Client: Which surface of the target does this minibinder cover?

Consultant: It lies across several strands and neighbouring loops of a phage tail terminator family protein from Apilactobacillus. All structures and effects here come from comparing computed predictions, not from measurements.

Client: The target sequence is: MLLELINSKLVDIFGENITIYRENVKAGFEEPAFFVPSSSIKSKPLLNKVYNIVYSCQVIYFPRPDHVNDDIESTELDLTFNFLDLKDYTVHNREFTKSDDALVFTFDIYGWVNPNKEGTKMKNLAN

The starting binder is: DRERAEALADLLVEYADDTEIRSNVEAELALVLYKMWREAGGAGMTLGEYMDKNWREGLEAAKRRYRARH

Here is the predicted structure of the unmutated complex.
């Protein structure tokens, strides 16, 4: 599952002690913490009825309350240099935005599907 | 084969629309709840407790707002 790959990558970058809301929450988690919403899917027609699949993904970071700007900057740098792939998928179009003292990280994962020949380099969509 | 290709394409379009709404609403809700929690001075609970308490009802309200805007 793509969300599981994102969570695993965050653990690889930041260590096993990070908090990821809704999957690694213990009673009453505090900042700093990550939240990983579900990804969105877009399809675009290519040649010969092949479809390009774009997964648009988000990772939101709620920083340490006493070091907001420094923590956001440090976290952005760590993601920039280390969030390069998710297993066999290359991470594309990485963008960072700040929203009300939270860091919003967005990126794309590319794949494609041919309805007559599925899954050349992508996992099955039905899984 | 052509009929299967057309059915898959239709399913992918419907699935894409639903996933875009869900993804954007979840992100917006998380950011809104974070802001509200901070403005309330923590409301006597952790961020995680606040989000758990408000997530389900907030998600339905956020979906209605998102659809009204788009």
């Amino acid at each position: 599952m793509l969300l599981e790959l994102i969570n695993s990558k965050l653990v690889d970058i930041f260590g096993e002690n990070i908090t990821i809301y809704r999957e690694n929450v213990k009673a009453g988690f505090e900042e700093p913490a990550f939240f990983v919403p579900s990804s969105s899917i877009k399809s675009k027609p290519l040649l010969n009825k092949v479809y390009n699949i774009v997964y648009s993904c988000q990772v939101i970071y709620f920083p340490r309350p006493d070091h907001v700007n420094d923590d956001i900057e440090s976290t952005e740098l760590d993601l920039t240099f280390n969030f390069l792939d998710l297993k066999d998928y290359t991470v594309h179009n990485r963008e960072f935005t700040k929203s009300d003292d939270a860091l919003v990280f967005t990126f794309d994962i590319y794949g494609w599907v041919n309805p007559n020949k599925e899954g050349t380099k992508m996992k099955n969509l039905a899984n | 084969d052509r009929e299967r290709a057309e059915a898959l394409a239709d399913l992918l379009v419907e699935y894409a629309d639903d996933t875009e709404i869900r993804s954007n609403v979840e992100a917006e809700l998380a950011l809104v709840l974070y802001k509200m929690w901070r403005e309330a001075g923590g409301a006597g609970m952790t961020l995680g407790e606040y989000m758990d308490k408000n997530w389900r009802e907030g998600l339905e309200a956020a979906k209605r707002r998102y659809r009204a805007r788009h």

Take residues as the binder's unless marked as the target's, and call the best design so far the reference. Ala27 grazes target Pro37, Gln58 and Ile60, Leu47 rests on target Phe29 and Phe62, and Glu49 skims target Gly28. Should A27I/L47V/E49Q raise or lower binding?

Consultant: Lower it sharply, the prediction says. No reliable pose emerges. Isoleucine may crowd the strands, or valine may fall short of the aromatic rings, but the effects cannot be separated.

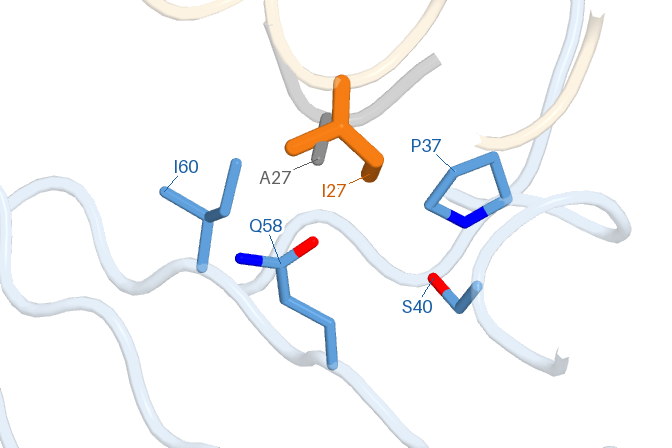
A27I is shown near target Pro37, Gln58 and Ile60, with the old side chain gray, the new one orange and target residues blue. Each close-up shows one of several predicted models, with close polar atoms joined by dashes; the text goes by what most predictions agree on, which may be fewer bonds.

Client: Met51 lies against target Phe62. Does M51L raise, lower or preserve binding?

Consultant: It is predicted to preserve it. Leu51 meets target Tyr21 instead, apparently an even trade of aromatic partners. The reference stays, as it does after any tie or loss.

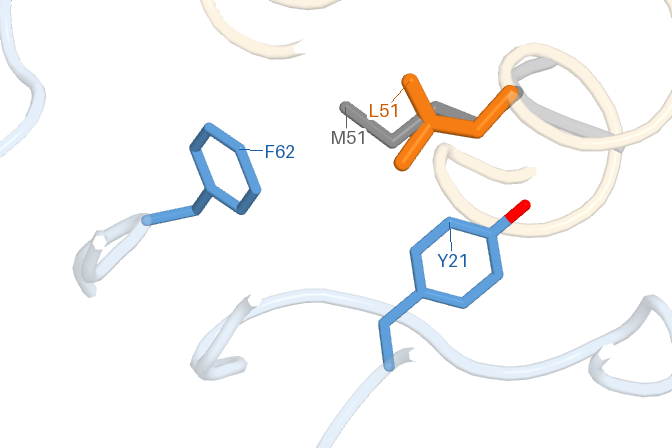
M51L is shown with target Tyr21 and Phe62.

Client: Thr19 touches target Ser40 and hydrogen-bonds to the backbone of target Ile41, while Glu26 bonds to the backbone and side chain of target Ser38. True or false: T19V/E26Y binds less well than the reference.

Consultant: True, far less well as modelled, with no dependable placement. Valine lacks threonine's hydroxyl and tyrosine replaces a carboxylate with a bulky ring, so either could disrupt those bonds.

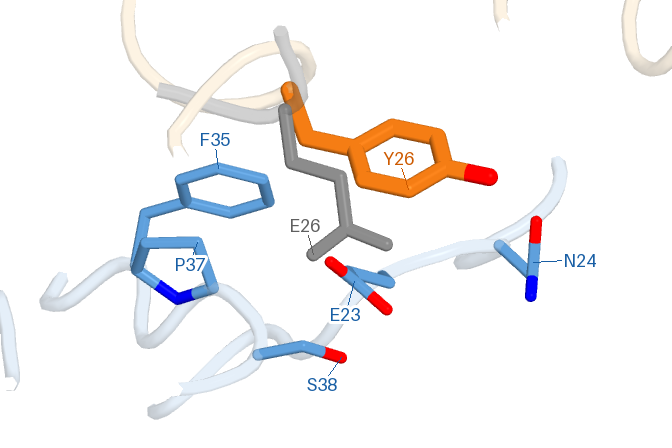
E26Y is shown with target Phe35, Pro37 and Ser38.

Client: How does E26R alone, replacing that partner of target Ser38, affect binding strength?

Consultant: Predicted strength drops steeply, and the pose becomes uncertain. Glutamate accepts hydrogen bonds whereas the longer arginine donates them, so this site probably needs an acceptor.

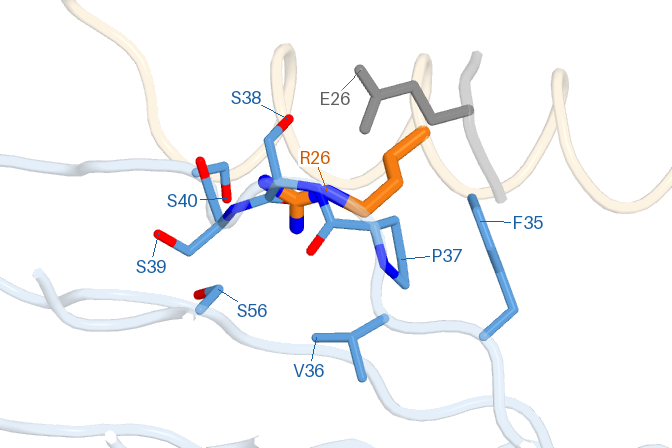
E26R, laid onto the earlier design's pose, is shown with target Pro37, Ser38 and Ser39.

Client: Ala16, in a loop, just reaches target Ile41 and Lys42. Is A16Y beneficial, detrimental or neutral?

Consultant: Neutral, by prediction. Tyr16 spreads over target Ile41, Lys42, Ser43 and Ile53, but Thr19 loses its packing against target Ser40, perhaps cancelling the gain.

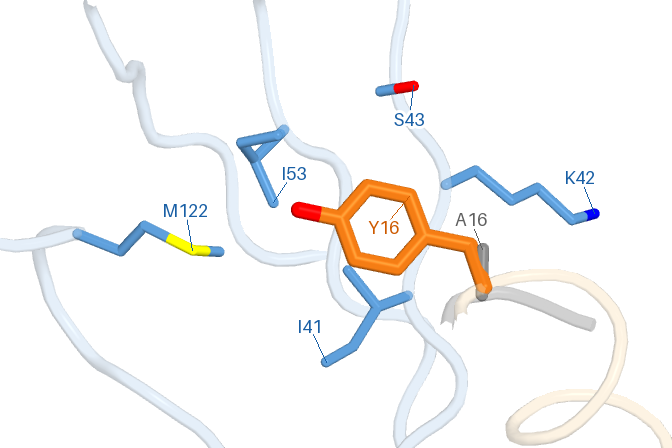
A16Y is shown with target Ile41, Lys42, Ser43 and Ile53.

Client: Leu31, in the second helix, nestles against target Ile60, Ser99 and Val104. Should the L31Y mutant bind worse than the reference?

Consultant: Yes, it is expected to bind far worse, and it has no convincing pose. This largely nonpolar patch seems to fit leucine but not a longer, rigid ring with a hydroxyl.

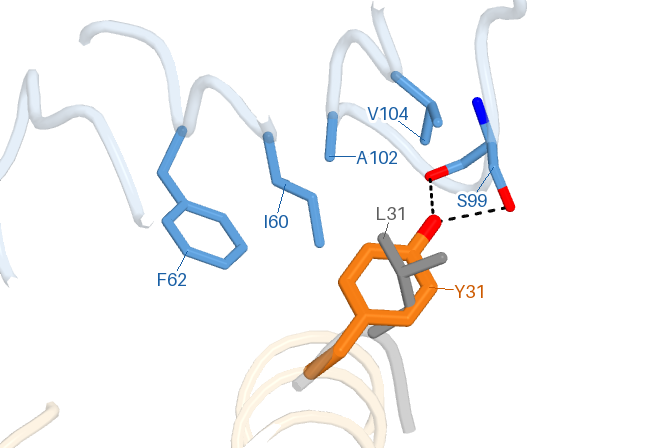
L31Y is shown with target Ile60, Ser99 and Val104.

Client: Back at Ala16, lightly touching target Ile41 and Lys42, would A16V raise or lower binding?

Consultant: Neither; predicted binding is about unchanged. Val16 sits more fully against both, and Thr19 gains packing with target Ile41. As with tyrosine, extra contact here seems to add little.

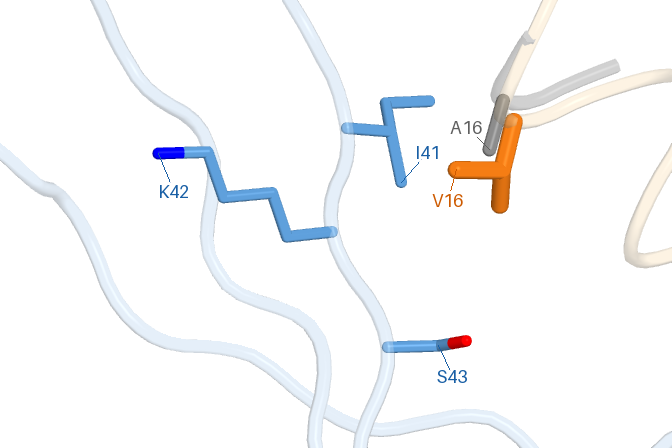
A16V is shown with target Ile41, Lys42 and Ser43.

Client: Lys35 contacts target Asp100, Glu49 skims target Gly28, and Trp55 leans on target Phe35. Does K35E/E49D/W55F raise, lower or preserve binding?

Consultant: It preserves it, as computed. Glu35 puts a like charge near target Asp100, Asp49 hydrogen-bonds to the backbone of target Gly28, and Phe55 shifts to target Tyr21. Arg22 also bonds to target Ser38, and Leu47 reaches target Glu31. These gains may offset the repulsion.

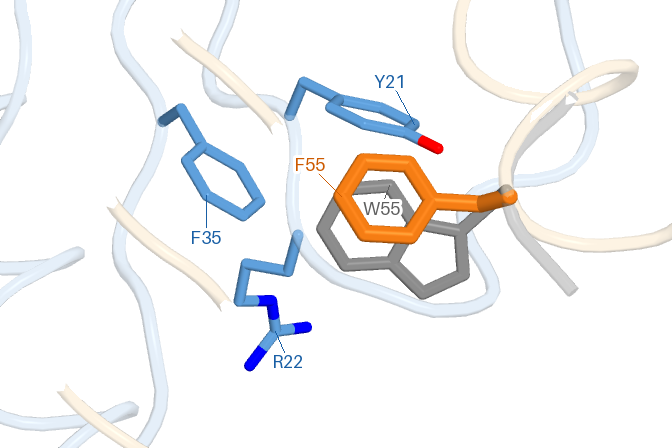
W55F is shown with target Tyr21, Arg22 and Phe35.

Client: Ala5 has no lasting target contact, Leu12 brushes target Ser43, and Glu49 brushes target Gly28. True or false: A5E/L12P/E49K weakens binding.

Consultant: False; it is predicted to bind about as well. Glu5 grazes target Glu23, Pro12 has no steady partner, Lys49 still skims target Gly28, and Trp55 leaves target Phe35. Tolerance of a helix-breaking proline and a charge reversal suggests that the mutated sites are peripheral.

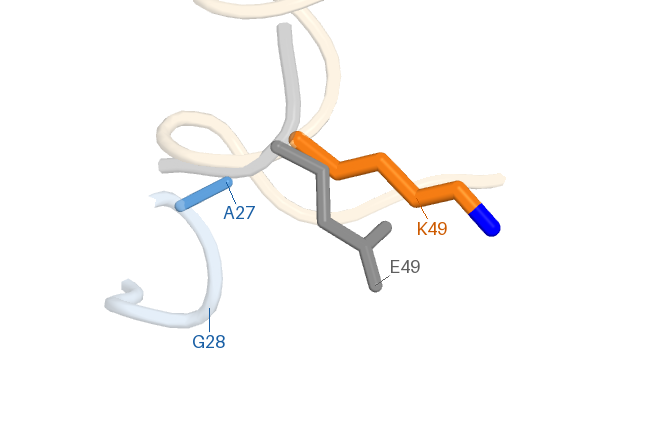
E49K is shown with target Ala27 and Gly28.

Client: Ala27 grazes target Pro37, Gln58 and Ile60, Ala30 sits on target Phe35, and Leu47 meets target Phe29 and Phe62. What does A27P/A30G/L47W do to binding strength?

Consultant: Computed strength falls greatly, leaving no trustworthy pose. Proline and glycine could destabilize the second helix, and tryptophan could overfill leucine's space. Any of them might be responsible.

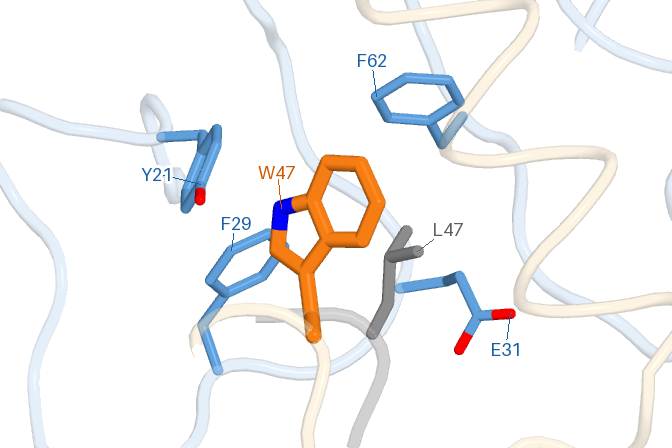
L47W, laid onto the earlier design's pose, is shown with target Phe29, Glu31 and Phe62.

Client: Arg2 has no steady partner, Leu12 brushes target Ser43, and Thr19 engages target Ser40 and the backbone of target Ile41. Which label fits R2Y/L12F/T19L: beneficial, detrimental or neutral?

Consultant: Detrimental, in the prediction. Neither new ring holds a target contact. Leu19 lies on target Ser40 and Ile41 without the backbone hydrogen bond, a plausible but unisolated cause. Ser23 also loses packing with target Ser40, while Glu26 gains it with target Pro37.

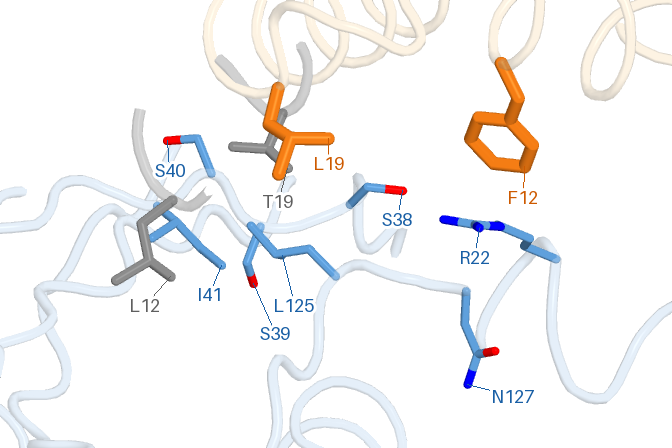
T19L and L12F are shown with target residues including Ser40 and Ile41.

Client: Ala30 sits against target Phe35. Should the A30Q mutant bind worse than the reference?

Consultant: Yes, much worse as modelled, with no settled pose. The helix probably lies too close to that ring to admit a longer, polar side chain.

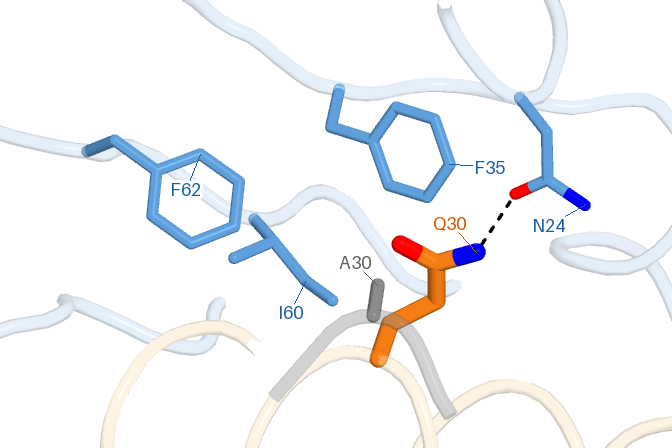
A30Q is shown with target Phe35, Ile60 and Phe62.

Client: Ala9 has no regular contact, and Ala27 grazes target Pro37, Gln58 and Ile60. Ser23 touches target Ser40 and hydrogen-bonds to target Gln58 and the backbone of target Ser38. Would A9S/S23N/A27I raise or lower binding?

Consultant: Lower it greatly, by prediction, and no clear pose remains. Enlarging small, target-facing residues may push the helix away. Both mutants containing A27I fare badly, though neither isolates it.

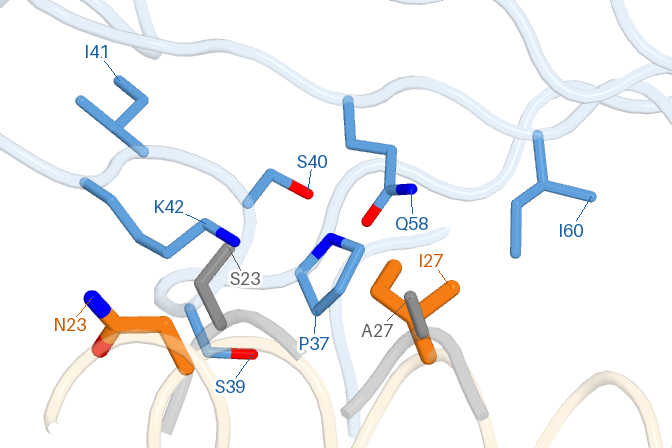
S23N and A27I are shown with target Pro37, Ser40, Gln58 and Ile60.

Client: Glu26 bonds to target Ser38, Gly48 makes a backbone-to-backbone hydrogen bond with target Phe29, and Met51 touches target Phe62. Does E26L/G48R/M51F raise, lower or preserve binding?

Consultant: It lowers predicted binding severely, with no credible placement. Leucine cannot make glutamate's hydrogen bonds, consistent with the other replacements there, while arginine and phenylalanine may crowd the target's loop.

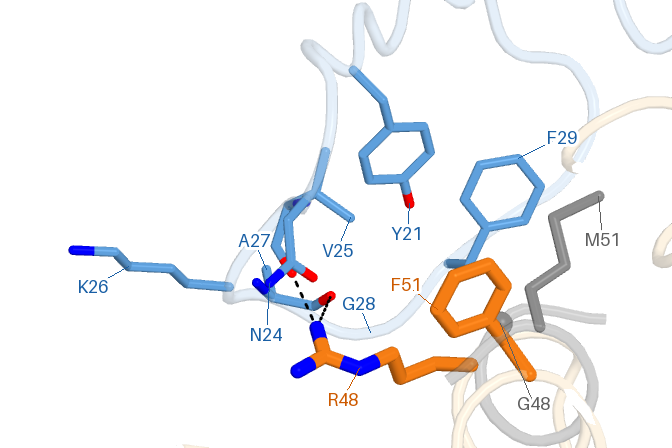
G48R and M51F are shown with target Tyr21, Gly28 and Phe29.

Client: Ala5, in the first helix, makes no persistent target contact. True or false: A5L binds less well than the reference.

Consultant: False; it is predicted to bind better and becomes the reference. Leu5 has no steady contact either. Elsewhere, Arg22 gains a hydrogen bond to target Ser38, and Lys35 leaves target Asp100. The contacts do not clearly explain the improvement.

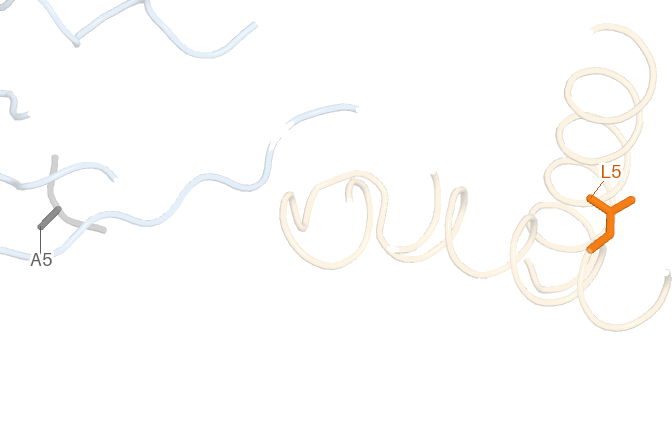
A5L is shown with the old binder laid onto the new pose and no target residue close enough to draw.

Client: Ala30 sits on target Phe35. Thr46 touches target Gly28 and Glu30 and bonds to the backbone of target Phe29, which Gly48 now only grazes. How does A30L/T46L/G48I affect binding strength?

Consultant: Modelled strength decreases drastically, and the pose is unresolved. Leu30 may be too large, as Gln30 seems to be, but losing threonine's hydroxyl or adding bulk at Gly48 could also matter.

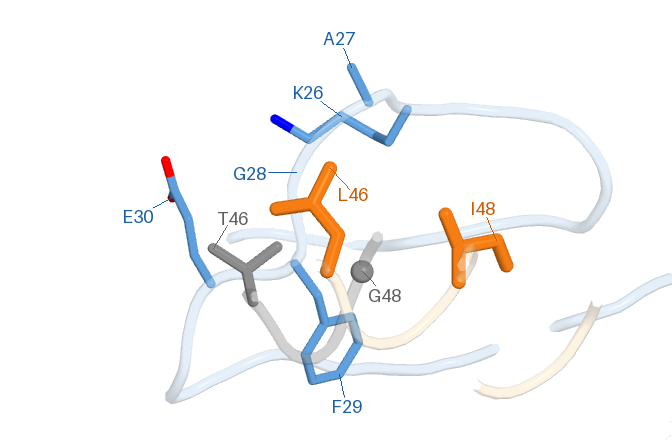
T46L and G48I are shown with target Gly28, Phe29 and Glu30.

Client: Leu29 has no stable target partner, and Trp37 rests on target Glu31. Is L29M/W37Y beneficial, detrimental or neutral?

Consultant: Beneficial, as computed, so both mutations join A5L in the reference. Met29 has no steady contact, and Tyr37 only skims target Glu31. However, Tyr34 gains packing with target Asp101, and Leu47 with target Glu31. The smaller ring may let its neighbours settle closer, though neither mutation can take sole credit.

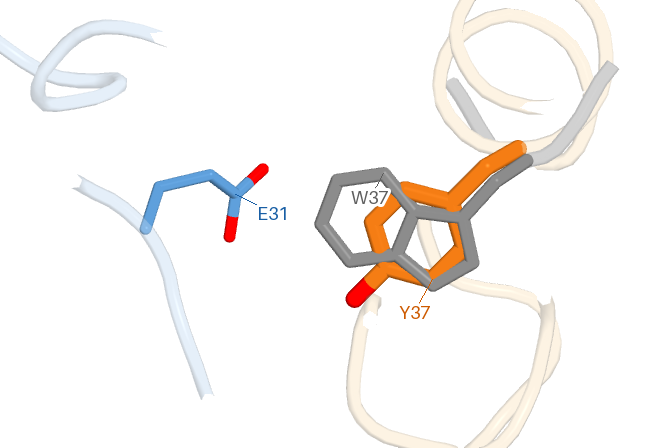
W37Y is shown with target Glu31.

Client: Val25 and Lys63 lack lasting target contacts, while Met51 now touches target Tyr21 and Phe62. Should V25A/M51L/K63R bind worse than the reference?

Consultant: No, it is expected to bind better, and all three mutations carry forward. Leu51 keeps only target Tyr21, Ala25 and Arg63 have no steady partners, and Lys35 regains target Asp100. M51L alone is neutral in the starting design, so the gain may depend on its companions or the changed background.

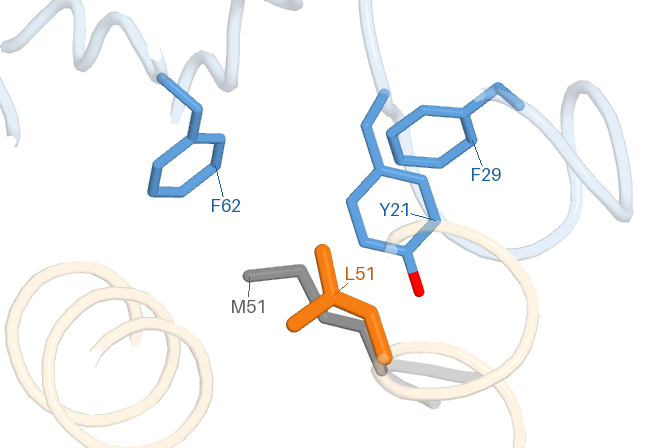
M51L is shown with target Tyr21, Phe29 and Phe62.

Client: Asp52 hydrogen-bonds to target Tyr21, and Leu59 has no consistent contact. Would D52E/L59I raise or lower binding?

Consultant: Neither; predicted binding is about the same, so the reference stays. Glu52 merely brushes target Tyr21, Ile59 remains unengaged, and Thr19 loses packing with target Ile41. The Asp52 bond appears dispensable.

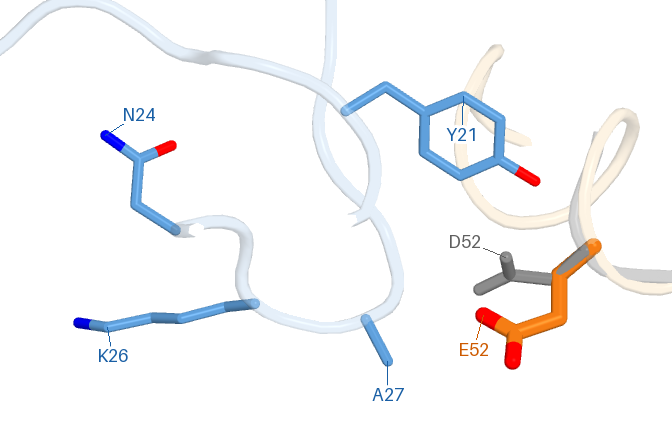
D52E is shown with target Tyr21, Asn24, Lys26 and Ala27.

Client: Which design is best overall?

Consultant: The one carrying A5L/V25A/L29M/W37Y/M51L/K63R. It has a confidently modelled interface and is predicted to bind far better than the start. Its sequence is: DRERLEALADLLVEYADDTEIRSNAEAEMALVLYKMYREAGGAGMTLGEYLDKNWREGLEAARRRYRARH

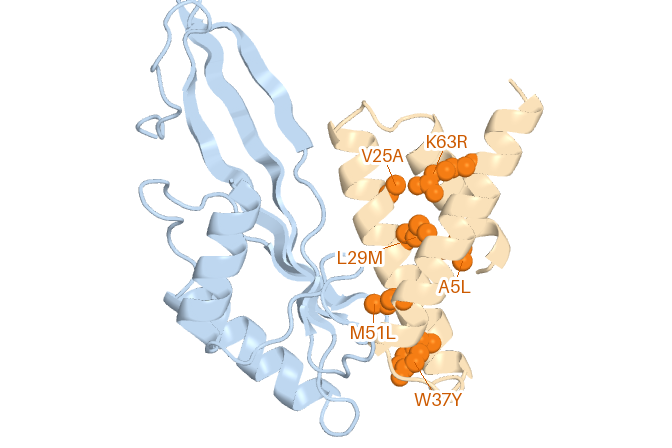
The final complex is shown with the target pale blue, the binder pale orange and side chains that differ from the start as orange spheres.

Client: What does this target want from a binder?

Consultant: The predictions favor a second helix lying close against the strands, with hydrogen-bonding side chains at one end. Thr19 bonds to the backbone of target Ile41, while Arg22, Ser23 and Glu26 converge on target Ser38, and Ser23 also reaches target Gln58. In the middle they favor small residues, Ala27 on target Pro37 and Ala30 on target Phe35, followed by aliphatic Leu31 against target Ile60 and Val104. Farther along, Tyr34 covers target Phe62 and Arg38 forms a salt bridge with target Asp101, though no mutant tests either.

Thr46, Leu47 and Gly48 hold the loop around target Phe29 through packing and hydrogen bonds to its backbone. Mutants altering them fare poorly, but always carry other changes too. Positions 16 and 49 accept varied side chains without evident benefit. The predicted gains come with mutations at the rim or away from the interface, for reasons that remain uncertain.

The predictions argue most directly against arginine at 26, glutamine at 30 and tyrosine at 31. More broadly, they favor keeping the hydrogen-bonding groups at 19, 23 and 26 and avoiding added bulk where the helix already fits closely.